The starting design is an 89-residue minibinder whose three helices sit against a response regulator receiver domain-containing protein from Filimonas. Because the structures are models, every effect on binding described here is a prediction and not a measurement.

Target sequence: MSKKQMACIIDDDQVYVFGVKKLIQFYDFCSDVLTFKNGEEALDYLDPRKACSDLLPEVIMVDINMPVMDGWEFLDNFVKMTPTLSRKITVYVVSSSLRQDDMEKAKNYSEVTDYIVKPVNFENLKQILSA

Starting design: QDEVEEAMDELDREFEELKRKARENPEVAKDIIKKAFDAMLKLMARHSQERRRSPGKESSSGTVELEIRVLRELKNYLKKPIRKIERLQ

In silico complex, binder last:
Amino acid sequence: MSKKQMACIIDDDQVYVFGVKKLIQFYDFCSDVLTFKNGEEALDYLDPRKACSDLLPEVIMVDINMPVMDGWEFLDNFVKMTPTLSRKITVYVVSSSLRQDDMEKAKNYSEVTDYIVKPVNFENLKQILSA
Amino acid sequence: QDEVEEAMDELDREFEELKRKARENPEVAKDIIKKAFDAMLKLMARHSQERRRSPGKESSSGTVELEIRVLRELKNYLKKPIRKIERLQ
Repeated sequence: MSKKQMACIIDDDQVYVFGVKKLIQFYDFCSDVLTFKNGEEALDYLDPRKACSDLLPEVIMVDINMPVMDGWEFLDNFVKMTPTLSRKITVYVVSSSLRQDDMEKAKNYSEVTDYIVKPVNFENLKQILSA
Repeated sequence: QDEVEEAMDELDREFEELKRKARENPEVAKDIIKKAFDAMLKLMARHSQERRRSPGKESSSGTVELEIRVLRELKNYLKKPIRKIERLQ
């Protein structure tokens, strides 16, 4: 049972998201992919469904720089939600930022497994979604 | 909007053709497809970095134009691995 995950991508770059979804679909890395263009849309989906484990993603890939609600604001709100989640959700920050401050800031979130500099590649997605 | 969706549909048809070729010749296609996806994601990341240098949320016309250009470039790029798999069948 190493496949069959619902993944979530929070990123406002619709071309990048489209390409990542196509790679995931092509290799059948997971069964479903949720996409949101900012942190607010993602939270609006997750919060009312926190007790419904089969409606929650197993993995979130969140970008930092987004309009409306950025990735840090999303994470600040997401961590308040985690004690009540009916499913463990593994979080990856995926960003084009090479700033050391951003990488260090991600380490302050115990919910964040890793910081990946864009672009994700085949091996990244295989390890994230198939492990 | 509608133009971005059209460009995505065109690219999606190339993905479906690539998928079909991969099913016909899985061992031949394996490395070719992995390299093609990695190159495609690099191109998309370059586009994402260009968007970040101008983080204005309402700059819709320039953003749409860049998105269409990237999608068309990706579509043309995918024709090469498809033809390579065909030649090696």

Helix 2 supplies most of the interface. Its Phe37, Leu41 and Met44 cover a largely hydrophobic target surface running from Val15 to Tyr27, while its Ser48 and Arg51 reach the target's acidic loop at Asp12 and Asp13. Helix 1 lies along target Phe18, Lys22 and Phe26, and helix 3 meets target Gln14 and Val15. Each mutant is made from, and compared with, the best design so far, called the incumbent; mutated positions always belong to the binder.

With Lys30→Met, Phe37→Val and Arg51→Lys, computed binding goes down sharply. Phe37 spans target Lys22, Leu23, Phe26 and Tyr27, whereas valine reaches only Leu23. Lys51 keeps the positive charge but loses the salt bridges to target Asp12 and Asp13. Either loss could matter, while position 30 has little contact to lose.

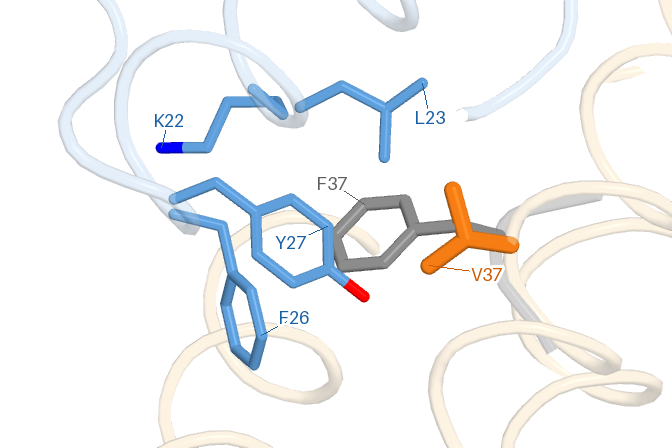
Phe37→Val beside target Lys22, Leu23, Phe26 and Tyr27, with the old side chain gray, the new one orange and target residues blue. In every panel, a dashed line is a polar contact in that particular model; the discussion ignores those that don't recur across predictions.

Met44→Leu with Pro55→Arg is predicted to boost binding, and both pass into the new incumbent. Leucine retains methionine's contacts with target Val15 and Tyr16, though not Gly19. In the loop after helix 2, arginine replaces a proline with no lasting contact and forms a salt bridge to target Asp12, a plausible source of the gain.

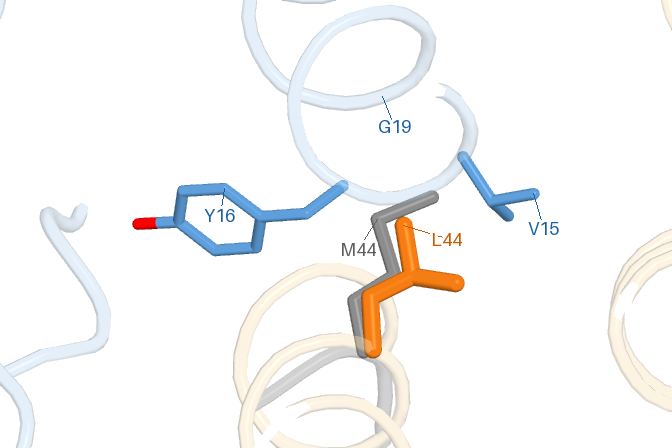
Met44→Leu beside target Val15, Tyr16 and Gly19.

Predicted affinity is much lower for Gln1→Val, Leu41→Tyr and Glu67→Asp. Leu41 nestles against target Gly19, Val20 and Val120; tyrosine meets Leu23 and Asn121 instead, perhaps because its ring fits that site poorly. Val1 loses a hydrogen bond to target Gln14, and Asp67 puts negative charge near target Asp13.

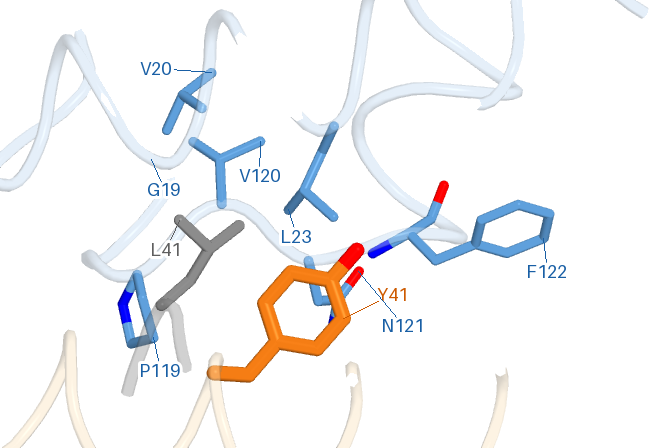
Leu41→Tyr among target Gly19, Val20, Leu23 and Val120.

Leu44→Phe, Glu67→Pro and Leu71→Ile together are predicted to diminish binding. Phenylalanine trades target Tyr16 for Gly19. On helix 3, positions 67 and 71 both release target Val15, and the hydrogen bond from Glu67 to target Gln14 disappears. Proline, lacking a backbone amide hydrogen, may also distort the helix.

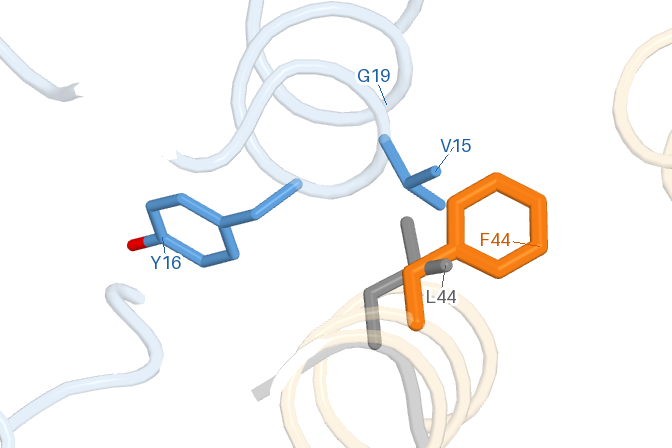
Leu44→Phe beside target Val15, Tyr16 and Gly19.

Computed binding goes far down with Val4→Ala, Leu41→Ile and Ser48→His. Ala4 forfeits only a faint contact, and Ile41 exchanges target Val120 for Leu23. Histidine preserves serine's hydrogen bond to target Asp13, yet binder Arg51 and Arg55 both lose their salt bridges to target Asp12, suggesting that the larger side chain crowds the acidic loop.

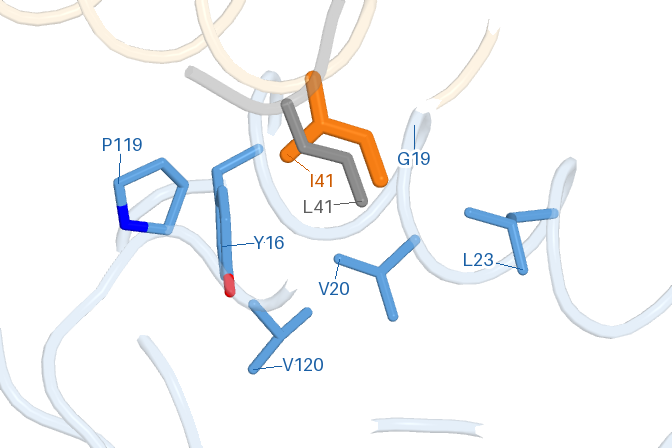
Leu41→Ile among target Gly19, Val20, Leu23 and Val120.

For Phe37→Met with Leu41→Lys, predicted affinity is far lower, and the binder shifts on the target. Methionine retains target Leu23 and Phe26 but gives up Lys22 and Tyr27. Lysine leaves leucine's nonpolar site and touches only target Leu23, probably because burying a charge there is costly.

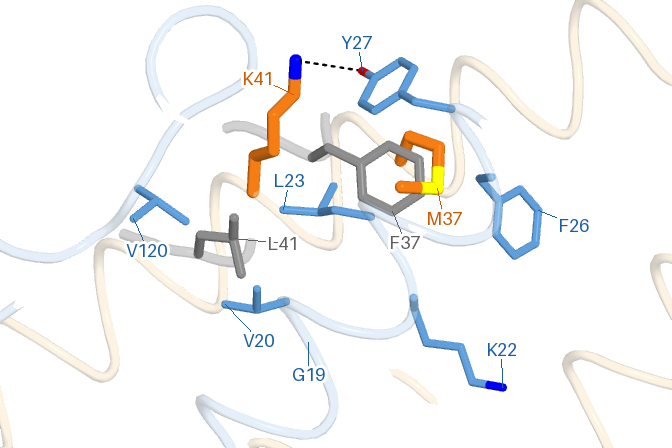
Leu41→Lys and Phe37→Met near target Val20, Leu23, Phe26 and Val120.

Computed binding goes down with Lys19→Trp and Lys42→Met. Tryptophan lies against target Phe26 as lysine does, and methionine firms up a marginal contact with target Pro119. Binder Gln1 loses its hydrogen bond to target Gln14, but the contacts offer no clear explanation.

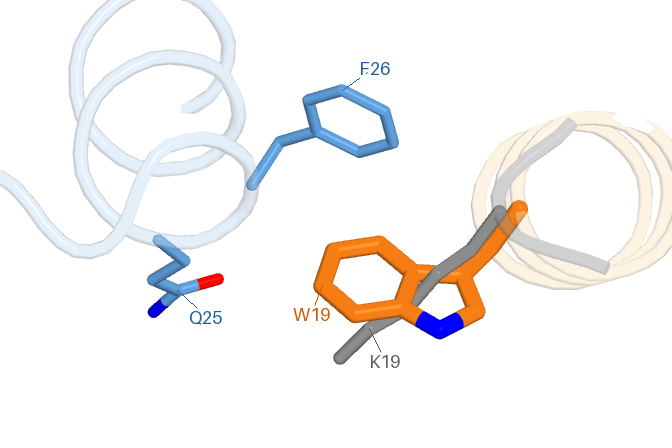
Lys19→Trp beside target Gln25 and Phe26.

The mutant carrying Leu11→Asn and Ser48→Val has lower predicted affinity. Asparagine still meets target Phe18, although a polar amide is a poorer partner for an aromatic ring. Valine touches target Tyr16 and Lys118 but has no hydroxyl to offer Asp13; binder His47 takes up a hydrogen bond to that aspartate instead.

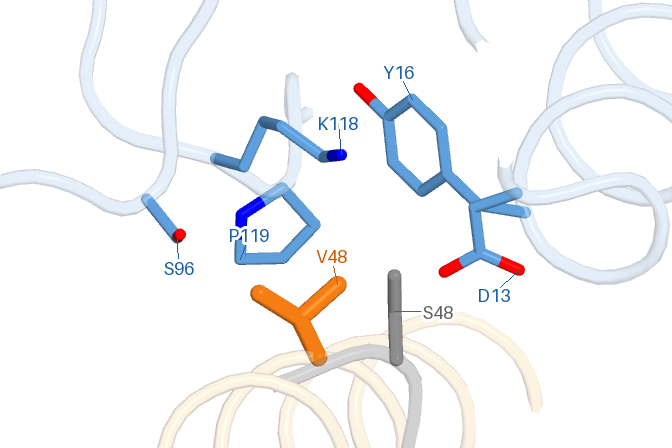
Ser48→Val among target Asp13, Tyr16 and Lys118.

On helix 1, Leu11→Glu, Asp12→Ser and Phe15→Tyr are predicted to diminish binding greatly. The salt bridge to target Lys22 moves from position 12 to 11, and Tyr15 adds hydrogen bonds to the target backbone at Lys22 and Phe26. These gains may not repay the cost of placing a carboxylate against target Phe18.

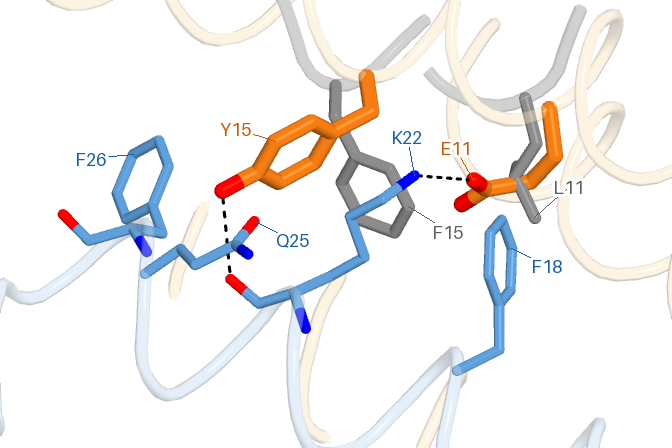
Phe15→Tyr and Leu11→Glu near target Phe18, Lys22 and Phe26.

Computed binding goes up with Lys19→Gly and Arg52→Lys, and this mutant becomes the incumbent. Glycine only grazes target Phe26. Lys52 keeps arginine's salt bridges to target Asp11, Asp12 and Asp63, still near the like charge of Lys118, and adds a hydrogen bond to the Asn65 backbone. Binder Arg55 now reaches target Asn65 and Pro67, so the slimmer lysine may let this whole end settle more closely.

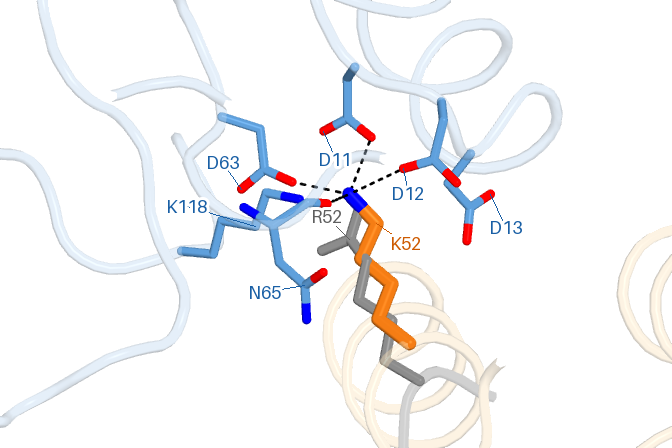
Arg52→Lys among target Asp11, Asp12, Asp63, Asn65 and Lys118.

Predicted affinity is lower after Leu11→Ile, Leu18→Phe and Lys34→Glu. The three positions keep their respective target partners, Phe18, Phe26 and Phe122, so direct contacts explain little. The charge reversal at 34 may be unfavorable because target Glu123 lies nearby.

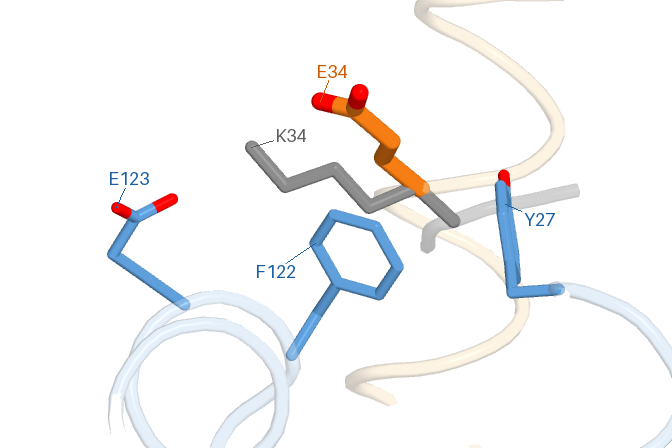
Lys34→Glu near target Tyr27, Phe122 and Glu123.

Lys52→Leu with Val70→Gln is predicted to diminish binding. Leucine still touches target Asn65 but can neither hydrogen-bond to its backbone nor pair with the aspartates. Since position 70 merely brushes target Val15 in either form, the missing charge is the likelier cause.

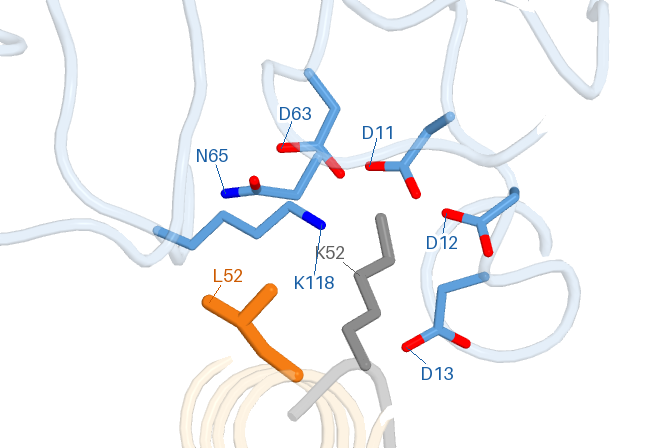
Lys52→Leu among target Asp11, Asp12, Asp63 and Asn65.

Under Leu44→Met, Arg51→Leu and Val70→Glu, computed binding goes down. The restored methionine trades target Val15 for Gly19. Leu51 drops the salt bridge to target Asp12, and Glu70 brings its carboxylate near target Asp13; both mutations should make the binder a poorer electrostatic match for this loop.

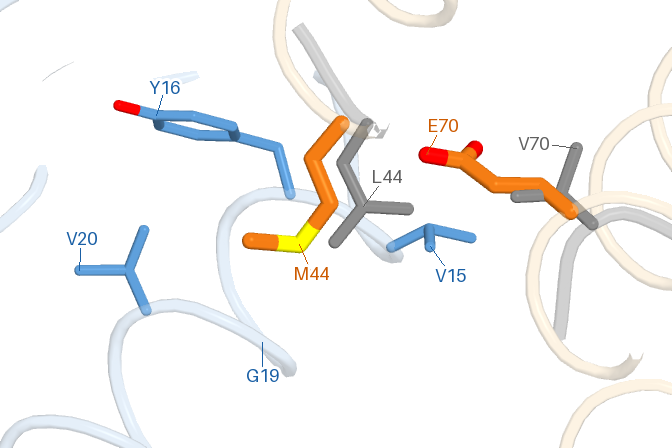
Leu44→Met and Val70→Glu near target Val15, Tyr16 and Gly19.

Predicted affinity is markedly lower with Lys34→His, Ala45→Tyr and Arg55→Trp. Histidine stays against target Phe122. Tyrosine introduces bulk where alanine fits against target Lys118 and Pro119, exchanging Tyr16 for Ser96. Tryptophan rests on target Met66 and Pro67, which probably cannot make up for arginine's bonds to Asp12 and Asn65.

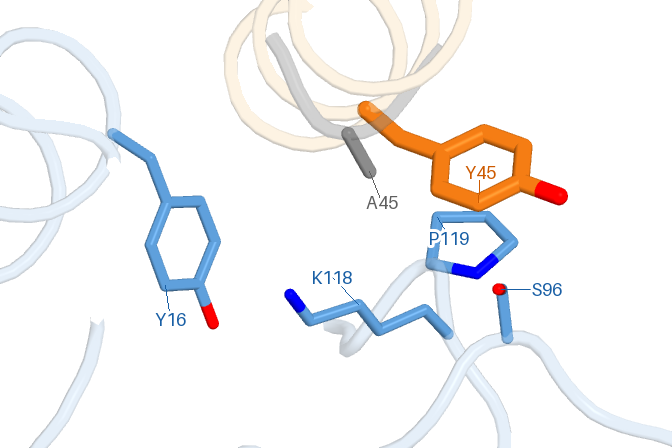
Ala45→Tyr among target Tyr16, Ser96, Lys118 and Pro119.

Asp12→Glu, Ile33→Leu and Phe37→Glu are predicted to diminish binding severely, and the binder moves. The conservative mutations keep their contacts with target Lys22 and Phe26, respectively. Glu37 hydrogen-bonds to target Tyr27 but withdraws from Lys22, Leu23 and Phe26, as might be expected of a charge on a greasy surface.

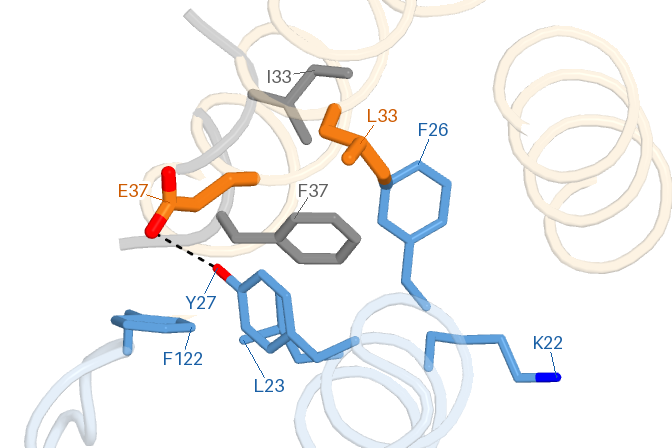
Phe37→Glu and Ile33→Leu near target Leu23, Phe26 and Tyr27.

Computed binding goes down steeply for Gln1→Ala, Ser48→Pro and Lys52→Arg. Positions 1 and 48 lose their hydrogen bonds to target Gln14 and Asp13, and positions 52 and 55 lose their salt bridges. Arg52 reaches the target aspartates in an earlier incumbent, so its failure here suggests that proline disrupts the end of helix 2.

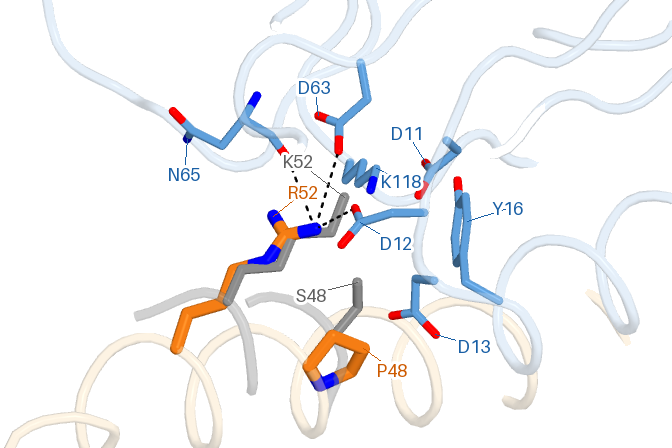
Lys52→Arg and Ser48→Pro near target Asp11, Asp12, Asp13 and Asp63.

With Asp12→Tyr, Asp38→Asn and Leu44→Arg, predicted affinity is much lower. Tyrosine sacrifices the salt bridge to target Lys22, while asparagine keeps the hydrogen bond to the target Phe122 backbone and adds one to Glu123. Arg44 pairs with target Asp13, but brings charge to a site beside Val15 and Tyr16 that seems better suited to leucine.

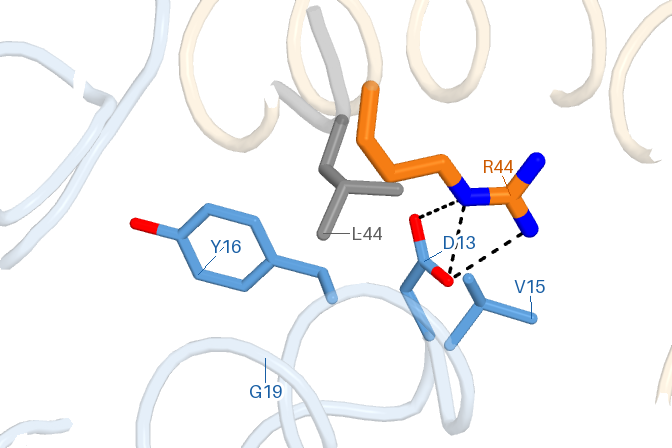
Leu44→Arg near target Asp13, Val15 and Tyr16.

The combination of Leu11→Ile, Phe37→Ala and Leu74→Met is predicted to boost binding, and all three are carried forward. Ile11 stays on target Phe18, and Met74 reaches that ring where leucine does not. Alanine retains only target Leu23, but binder Phe15 now contacts Leu23 and Phe26, and binder Met40 also meets Leu23. Neighbors thus appear to compensate for the missing ring, although Val37 earlier brings no such gains and no single mutation can be credited.

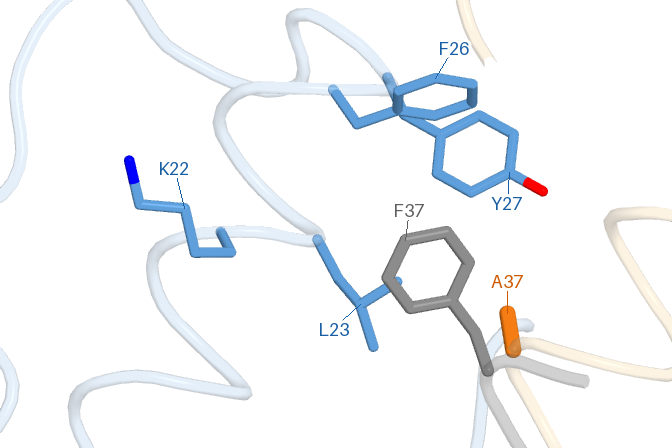
Phe37→Ala beside target Lys22, Leu23, Phe26 and Tyr27.

Asp12→Glu with Lys34→Arg leaves computed binding essentially unchanged, and the incumbent stands. Glutamate keeps the salt bridge to target Lys22 and adds contact with Phe18. Arginine remains against target Phe122 but loses the salt bridge to Glu123, so small gains and losses may cancel.

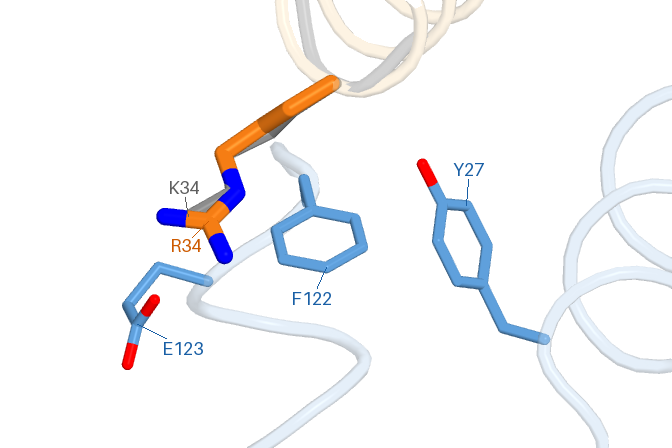
Lys34→Arg near target Tyr27, Phe122 and Glu123.

The best design overall therefore carries Leu11→Ile, Lys19→Gly, Phe37→Ala, Met44→Leu, Arg52→Lys, Pro55→Arg and Leu74→Met. Its predicted affinity is far higher than that of the starting design, and its interface is modeled with confidence.

Final design: QDEVEEAMDEIDREFEELGRKARENPEVAKDIIKKAADAMLKLLARHSQERKRSRGKESSSGTVELEIRVLREMKNYLKKPIRKIERLQ

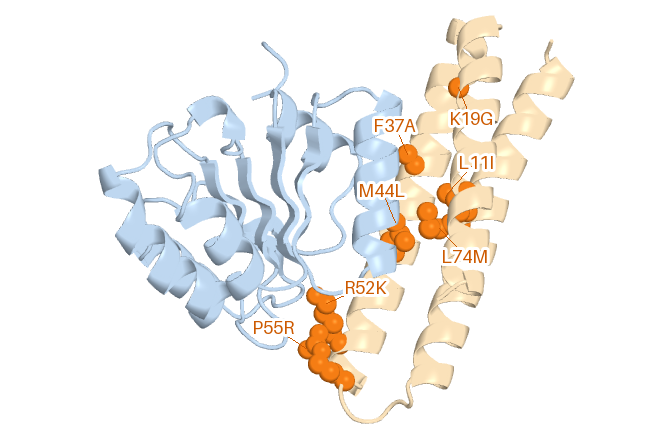
The whole final complex, with the target pale blue, the binder pale orange and side chains that differ from the start as orange spheres.

Because the mutations come in groups, the preferences of individual positions remain inferences. At the center, the predictions favor leucines at binder positions 41 and 44, covering target Val15, Tyr16, Gly19, Leu23 and Val120, with a small Ala45 against target Pro119. They favor nonpolar residues at 8, 11, 71 and 74 around target Phe18, and at 15, 18 and 33 against target Phe26. Position 37 can be as small as alanine when its neighbors cover that surface.

At the target's acidic end, the predictions favor Ser48 as a compact hydrogen-bond donor to Asp13, with Arg51, Lys52 and Arg55 facing the aspartate cluster. Elsewhere they favor an acid at 12 for target Lys22, a basic residue at 34 near target Glu123, Asp38 for the target Phe122 backbone, and Glu67 for target Gln14. They disfavor charge at 11, 37, 41 or 44, aromatic bulk at 41, 44 or 45, proline within the contacting helices, and lost positive or added negative charge beside the target's aspartates.